The starting design was a 94-residue minibinder that laid two helices and the loop between them against a largely helical face of an antirestriction protein from Enterobacterales. All structures and binding effects described here were computed, not measured.

Target sequence: MNLTTNTPTCYGEADTRKFLAELLEDTEHRSKVVMLQFLIQSFYEIRVPATAIPDVQAWGLKHLAGKGFYLYPLVEKVYLVRFDNFSISLDNQQLGLGVTLDVLSLVVGESSEPAIYQAYKELREYILSHADTLEGAYTYAKLSHSL

Starting binder sequence: HLSWELKIDTLKNFLIVIRNAKLKGRYRKKELFKIFSVVFRELIKDKSEREKVFKALEEFIDKSPDKKEETEILKELIEKLKKAFAEEEAAKNN

Structure prediction before any mutation:
Amino acid sequence: MNLTTNTPTCYGEADTRKFLAELLEDTEHRSKVVMLQFLIQSFYEIRVPATAIPDVQAWGLKHLAGKGFYLYPLVEKVYLVRFDNFSISLDNQQLGLGVTLDVLSLVVGESSEPAIYQAYKELREYILSHADTLEGAYTYAKLSHSL
Amino acid sequence: HLSWELKIDTLKNFLIVIRNAKLKGRYRKKELFKIFSVVFRELIKDKSEREKVFKALEEFIDKSPDKKEETEILKELIEKLKKAFAEEEAAKNN
């Protein structure tokens, strides 16, 4: 295991879908992976109202140890992230952490798949254990009730 | 390039997620509609498919063993989206 957690970055929809299908053990139907990809895209369109969200080919994936992962916009800038009556500013990495956790927390249900639950749990733990350096992602997680 | 079956299965899984989110009180109805509208539009780009998709989703909801009150939100979101599409078509014709 690489102890630096230096993980491959996947680019484009096909590479991301292939990686997630294997990681999440969604080998036969792939509907869980498709749902996750579309939910993440939907959340960016809801949370970042400008034309800042690129197509799937402009997204990166970071794999944490185990099942944890997040998708993030490749364009490095500060995004204005909207909630009902206020906004916060996040860079592309913390936006990706926040949105991915938000989506995973929605998908995790009473009968959720073990791999998806573990992905949620590990991403949540990553944000919590790095809250001092991931203040924006932590704030997003609290505001979205995804912890 | 997604198959019809995959699109429908994806939307069915998404409806389950929405119902669960509503039952837990995590999102406002307005937010749930916005999410549903975006996901539907991204998966179903061909307008001629909309009616058939809605029928498939309505059948899925009707066959659900869940209580009627737990699925009421899903029917409301479908009807609201149908209305939004009808209003969009009317606006284009004027």
């Amino acid at each position: 295991m690489n102890l630096t957690t230096n993980t491959p970055t996947c680019y484009g929809e096909a590479d991301t879908r292939k990686f997630l299908a294997e990681l999440l053990e969604d080998t036969e139907h792939r509907s869980k992976v498709v749902m996750l990809q579309f939910l993440i895209q939907s959340f960016y369109e809801i949370r970042v109202p400008a034309t800042a969200i690129p197509d799937v080919q402009a997204w990166g994936l970071k794999h944490l140890a185990g099942k944890g992962f997040y998708l993030y916009p490749l364009v490095e800038k500060v995004y204005l992230v909207r909630f009902d009556n206020f906004s916060i500013s996040l860079d592309n990495q913390q936006l990706g952490l926040g949105v991915t956790l938000d989506v995973l927390s929605l998908v995790v249900g009473e009968s959720s798949e073990p791999a998806i639950y573990q992905a949620y749990k590990e991403l949540r733990e990553y944000i919590l254990s790095h809250a001092d350096t991931l203040e924006g992602a932590y704030t997003y997680a609290k505001l979205s009730h995804s912890l | 390039h997604l198959s019809w079956e995959l699109k429908i299965d994806t939307l069915k899984n998404f409806l389950i997620v929405i119902r669960n989110a509503k039952l837990k009180g995590r999102y406002r109805k307005k937010e749930l509609f916005k999410i549903f509208s975006v996901v539907f539009r991204e998966l179903i780009k061909d307008k001629s498919e909309r009616e058939k998709v809605f029928k498939a989703l309505e059948e899925f909801i009707d066959k659900s063993p869940d209580k009627k009150e737990e699925t009421e939100i899903l029917k409301e979101l479908i009807e609201k989206l149908k209305k939004a599409f009808a209003e969009e078509e009317a606006a284009k014709n004027n």

The binder's first helix ran along target Ser31, Val34, Met35 and Leu39, while its second covered target Phe38, Ser42, Phe43 and Ile46. The connecting loop reached target Asp84, Asp102 and Ser105. This design served as the first baseline.

The R26K mutation replaced a loop arginine that formed a salt bridge with target Asp102 and hydrogen bonds to Ser105 and the Ser144 backbone. Predicted affinity increased, and the variant became the baseline. Lys26 gave up the salt bridge and bonded to both the side chain and backbone of target Ser105, which may have suited its shorter reach.

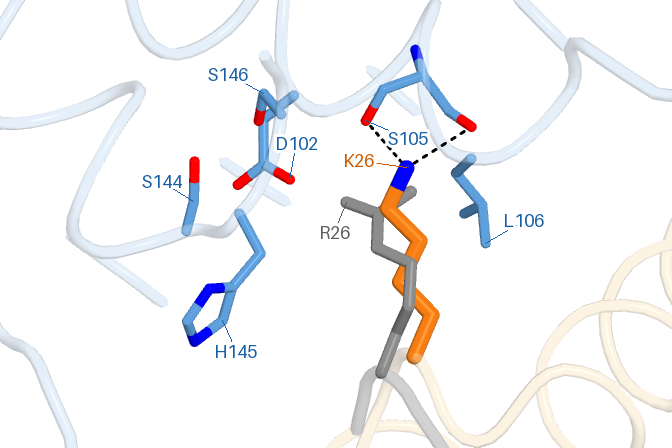
R26K near target Asp102, Ser105 and Ser144, with the old side chain gray, the new one orange and target residues blue. In every panel, a dashed line is a polar contact in that particular model; the text follows the consensus of the predictions, so the two can differ.

In the first helix, N13V replaced an asparagine that hydrogen-bonded to target Ser31 and touched Met35. The variant was predicted to bind far worse. Valine retained the Met35 contact, but its side chain cannot hydrogen-bond, suggesting that target Ser31 needed a polar partner.

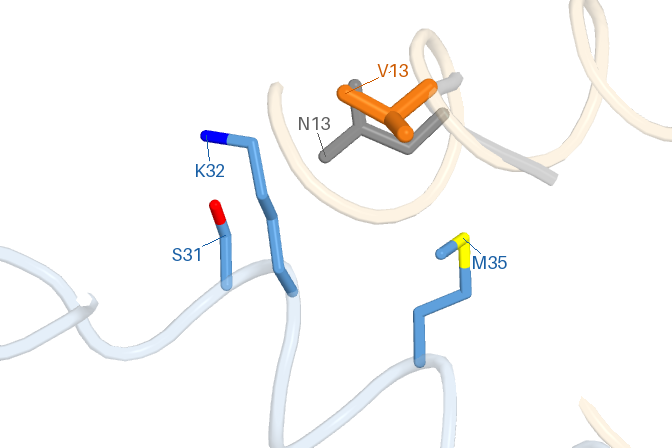
N13V beside target Ser31, Lys32 and Met35.

N13S altered the same asparagine, together with T10I at a threonine resting against target Val34 and Met35. The predicted effect was negative. Both new side chains only grazed the target, and the bond to its Ser31 disappeared. Serine may have been too short or isoleucine too bulky; the effects were not separated.

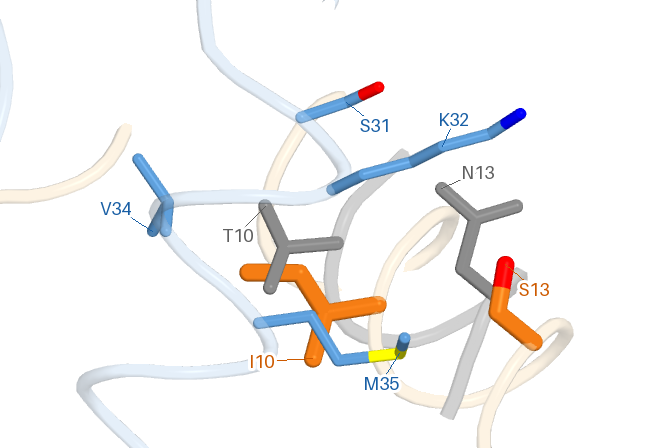
T10I and N13S facing target Ser31, Val34 and Met35.

L2M changed a leucine near the N-terminus that lay against target Arg17, Val34 and Phe38, while K26S removed the lysine bonded to target Ser105. Predicted affinity decreased. Met2 kept only the Val34 contact, Ser26 had no stable partner, and binder Tyr27 lost target Asp102 and Leu106. Loosening at either site could have contributed.

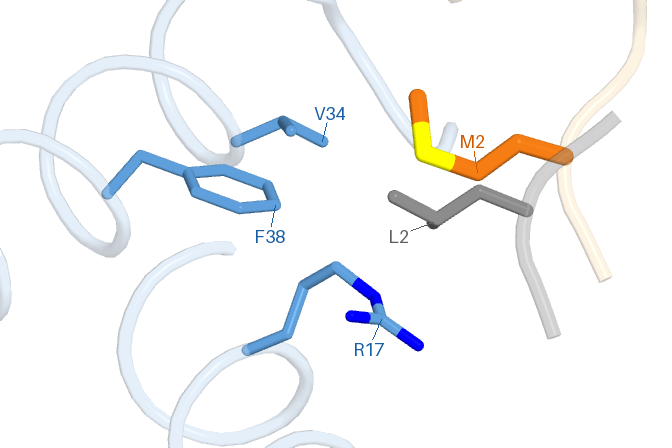
L2M with target Arg17, Val34 and Phe38.

L2F alone put an aromatic ring in place of that leucine. Predicted binding was essentially unchanged, and leucine stayed. Phe2 met the same target residues, so the larger side chain appeared to be tolerated without benefit.

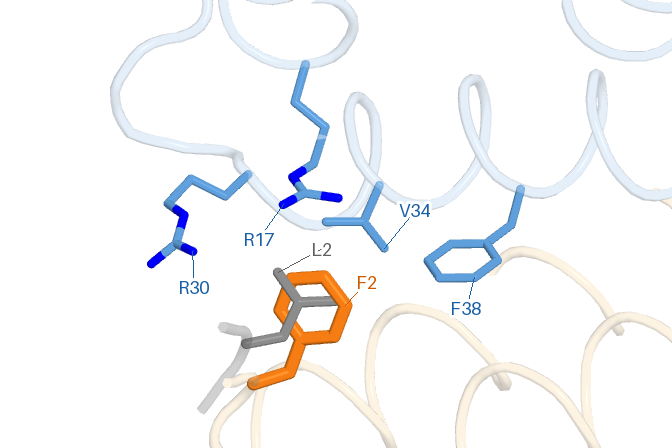
L2F among target Arg17, Val34 and Phe38.

In the second helix, E42M replaced a glutamate that touched target Phe38 and lay near the like charges of target Glu13 and Glu45. The predicted effect was neutral, leaving the baseline in place. Met42 contacted target Phe38, Gln41 and Glu45. Exchanging the charge for a nonpolar group was apparently not enough to help.

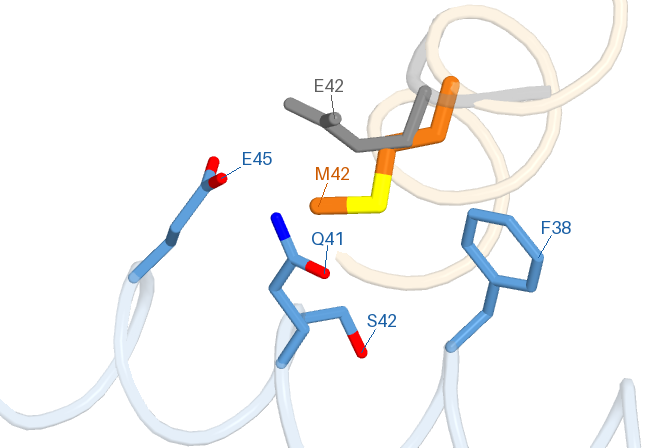
E42M beside target Phe38, Gln41 and Glu45.

L43Y enlarged the neighboring leucine, which also rested on target Phe38. Predicted affinity decreased sharply. Tyr43 merely brushed target Met35, and binder Leu2 lost its contacts with target Arg17, Val34 and Phe38. The larger, more polar ring probably disrupted this hydrophobic cluster.

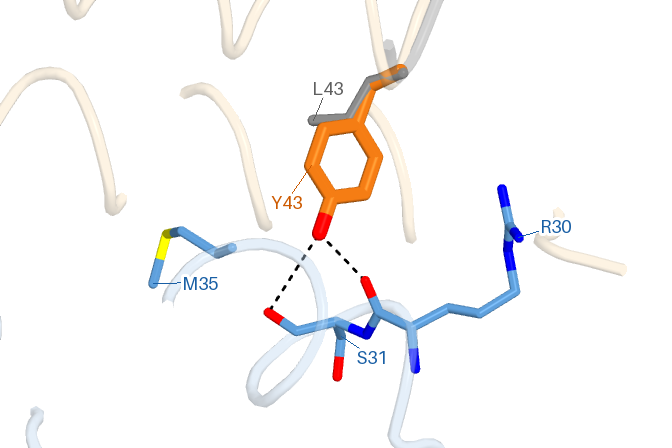
L43Y near target Arg30, Ser31 and Met35, with the old binder superimposed on the new pose.

N13D placed a charge on the binder's partner for target Ser31, and E42N shortened and neutralized the glutamate near target Glu45. This variant was predicted to bind far better, and both mutations were carried forward. Asp13 preserved the Ser31 bond, while Asn42 stayed on target Phe38 and hydrogen-bonded to Ser42 and Glu45. Trading repulsion for hydrogen bonds plausibly helped, although aspartate may also have been a better acceptor for Ser31.

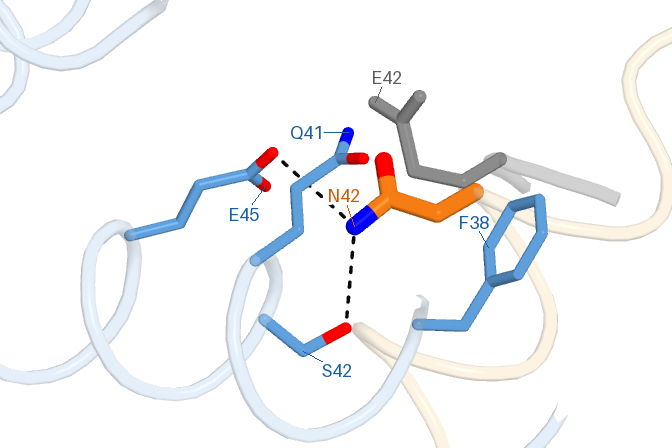
E42N with target Phe38, Ser42 and Glu45.

N42R then replaced the asparagine bonded to target Ser42 and Glu45. The predicted effect was negative. Arg42 formed a salt bridge with target Glu45 and touched Phe38 and Gln41, but lacked the Ser42 bond. A short, well-placed amide seemed to matter more here than opposite charge.

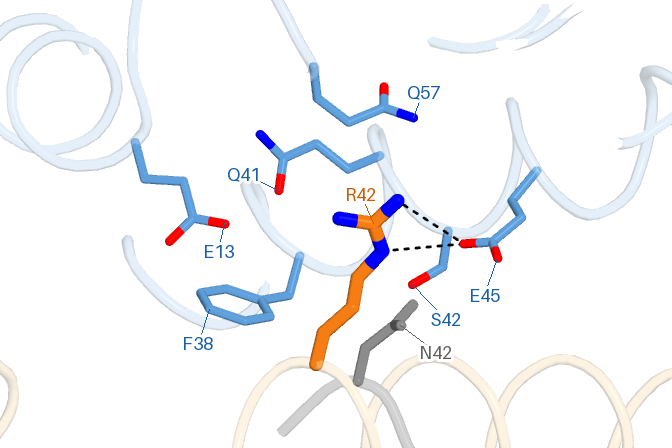
N42R among target Phe38, Gln41, Ser42 and Glu45.

L2I moved the branch point of the leucine, which now contacted target Val34 and Phe38. Predicted affinity stayed about the same, and the mutation was not retained. Ile2 touched only Phe38, suggesting that the Val34 contact was dispensable at this position.

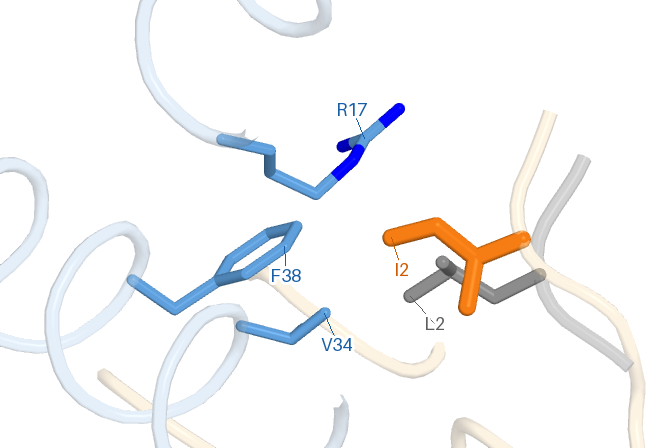
L2I near target Val34 and Phe38.

L2M was next combined with L6K, which changed a first-helix leucine lying across target Arg30, Ser31 and Val34. The pair was predicted to bind far worse. Met2 preserved the contacts of Leu2, whereas Lys6 only skimmed target Ser31 and binder Asp13 lost its bond to that serine. Placing a positive charge near target Arg30 at the expense of packing was a likely cause, though L6K was not tested alone.

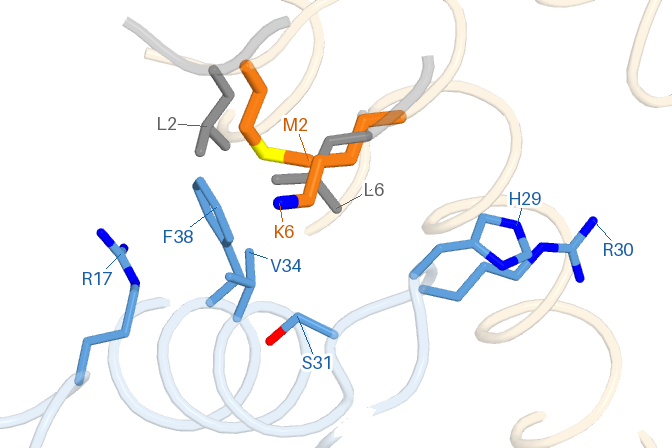
L6K and L2M with target Arg30, Ser31, Val34 and Phe38.

Another variant paired L2F with K24T, at a first-helix lysine that hydrogen-bonded to the backbone of target Ser105 and Val108. The predicted effect was strongly negative. Phe2 added a contact with target Arg17, but Thr24 made no lasting contact. Since L2F had been neutral on an earlier baseline, the lost backbone bonds were the more plausible explanation.

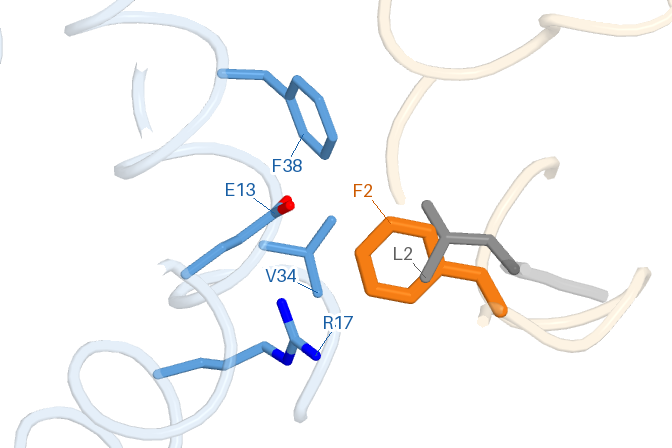
L2F beside target Arg17, Val34 and Phe38.

L2I was then joined by T10I, again replacing the threonine against target Val34 and Met35. Predicted affinity decreased greatly. Ile10 touched both residues and target Ser31, but binder Leu6 came away from target Arg30 and Val34. Because L2I alone had been neutral, the extra bulk at position 10 probably unsettled the helix's fit.

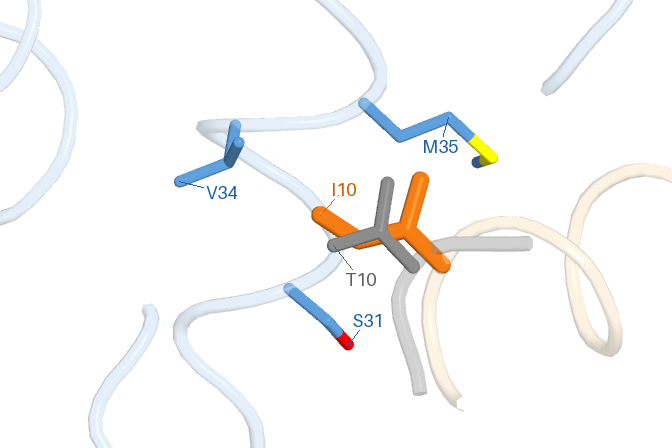
T10I against target Ser31, Val34 and Met35.

D13V removed the aspartate bonded to target Ser31, and K34I replaced a second-helix lysine leaning on target Ile46. The variant was predicted to bind much worse. Ile34 maintained that contact, while Val13 touched target Met35 without bonding to Ser31. The resemblance to N13V pointed to the missing hydrogen bond, without excluding a cost from K34I.

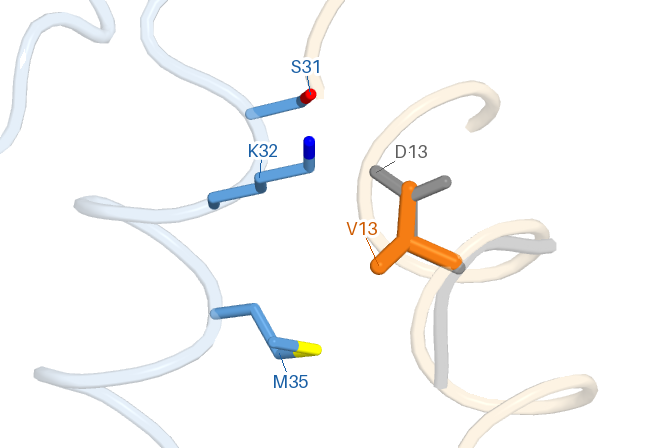
D13V beside target Ser31, Lys32 and Met35.

F14L trimmed a first-helix phenylalanine seated on target Met35 and Leu39, and K24R exchanged the lysine bonded to the backbone of target Ser105 and Val108. The predicted effect was positive, and both mutations entered the baseline. Leu14 kept the same partners, Arg24 bonded to the backbone of target Leu106 and Val108, and binder Ile35 gained contact with Leu106. Arginine's broader hydrogen-bonding group, an easier fit for leucine, or both may have accounted for the gain.

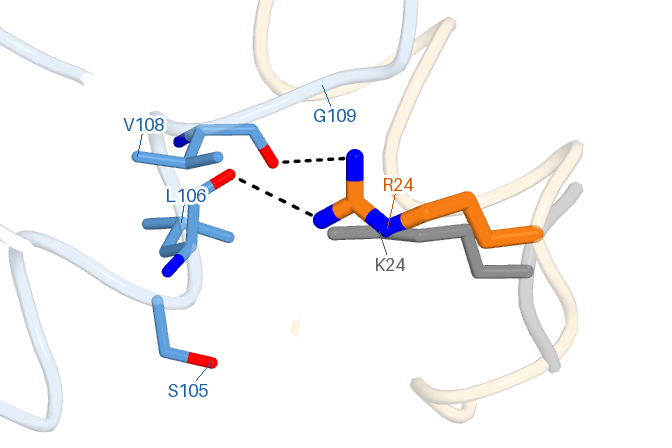
K24R near target Ser105, Leu106 and Val108.

L2K and L6K put lysines in place of the leucines that together covered target Arg30, Ser31, Val34 and Phe38. Predicted affinity decreased steeply. Neither lysine held a stable contact, consistent with positive charges being ill suited to a hydrophobic patch bordered by arginines.

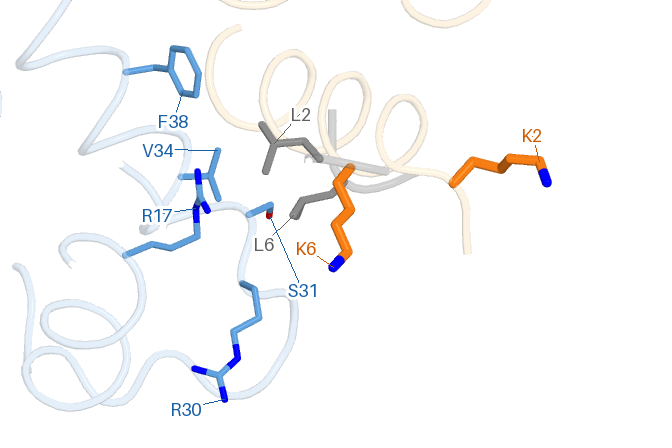
L6K and L2K with target Arg17, Arg30, Val34 and Phe38.

The best design carried N13D, F14L, K24R, R26K and E42N. It was predicted to bind far better than the starting design, and its interface was modelled with confidence.

Final binder sequence: HLSWELKIDTLKDLLIVIRNAKLRGKYRKKELFKIFSVVFRNLIKDKSEREKVFKALEEFIDKSPDKKEETEILKELIEKLKKAFAEEEAAKNN

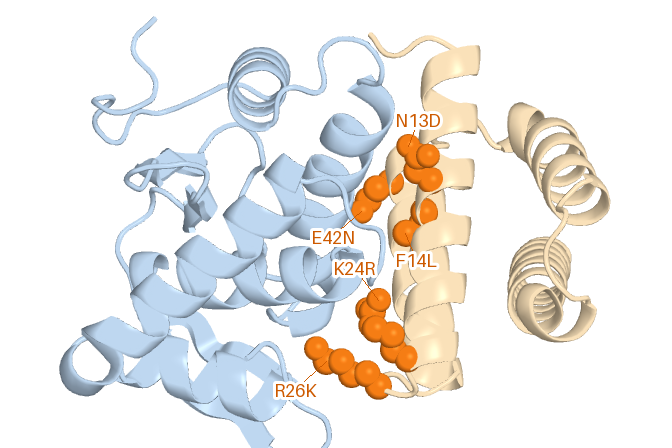
The final complex, with the target pale blue, the binder pale orange and the mutated side chains as orange spheres.

Overall, the predictions favored a hydrophobic center edged by hydrogen bonds. Binder leucines at positions 6, 14 and 43 covered target Val34, Met35, Phe38 and Leu39, with a compact threonine at position 10. Position 2 accepted leucine, isoleucine or phenylalanine. Around this center, the preferred binder residues were an acceptor such as aspartate at 13 for target Ser31, asparagine at 42 for target Ser42 and Glu45, and long donors, arginine at 24 and lysine at 26, for the target stretch from Ser105 to Val108.

The predictions disfavored valine at binder position 13 and tyrosine at 43, as well as combinations containing lysine at 6, isoleucine at 10, or short side chains at 24 or 26. Salt bridges alone were a poor guide: at both positions 26 and 42, a shorter hydrogen-bonding residue was predicted to bind better than an arginine paired with a target carboxylate.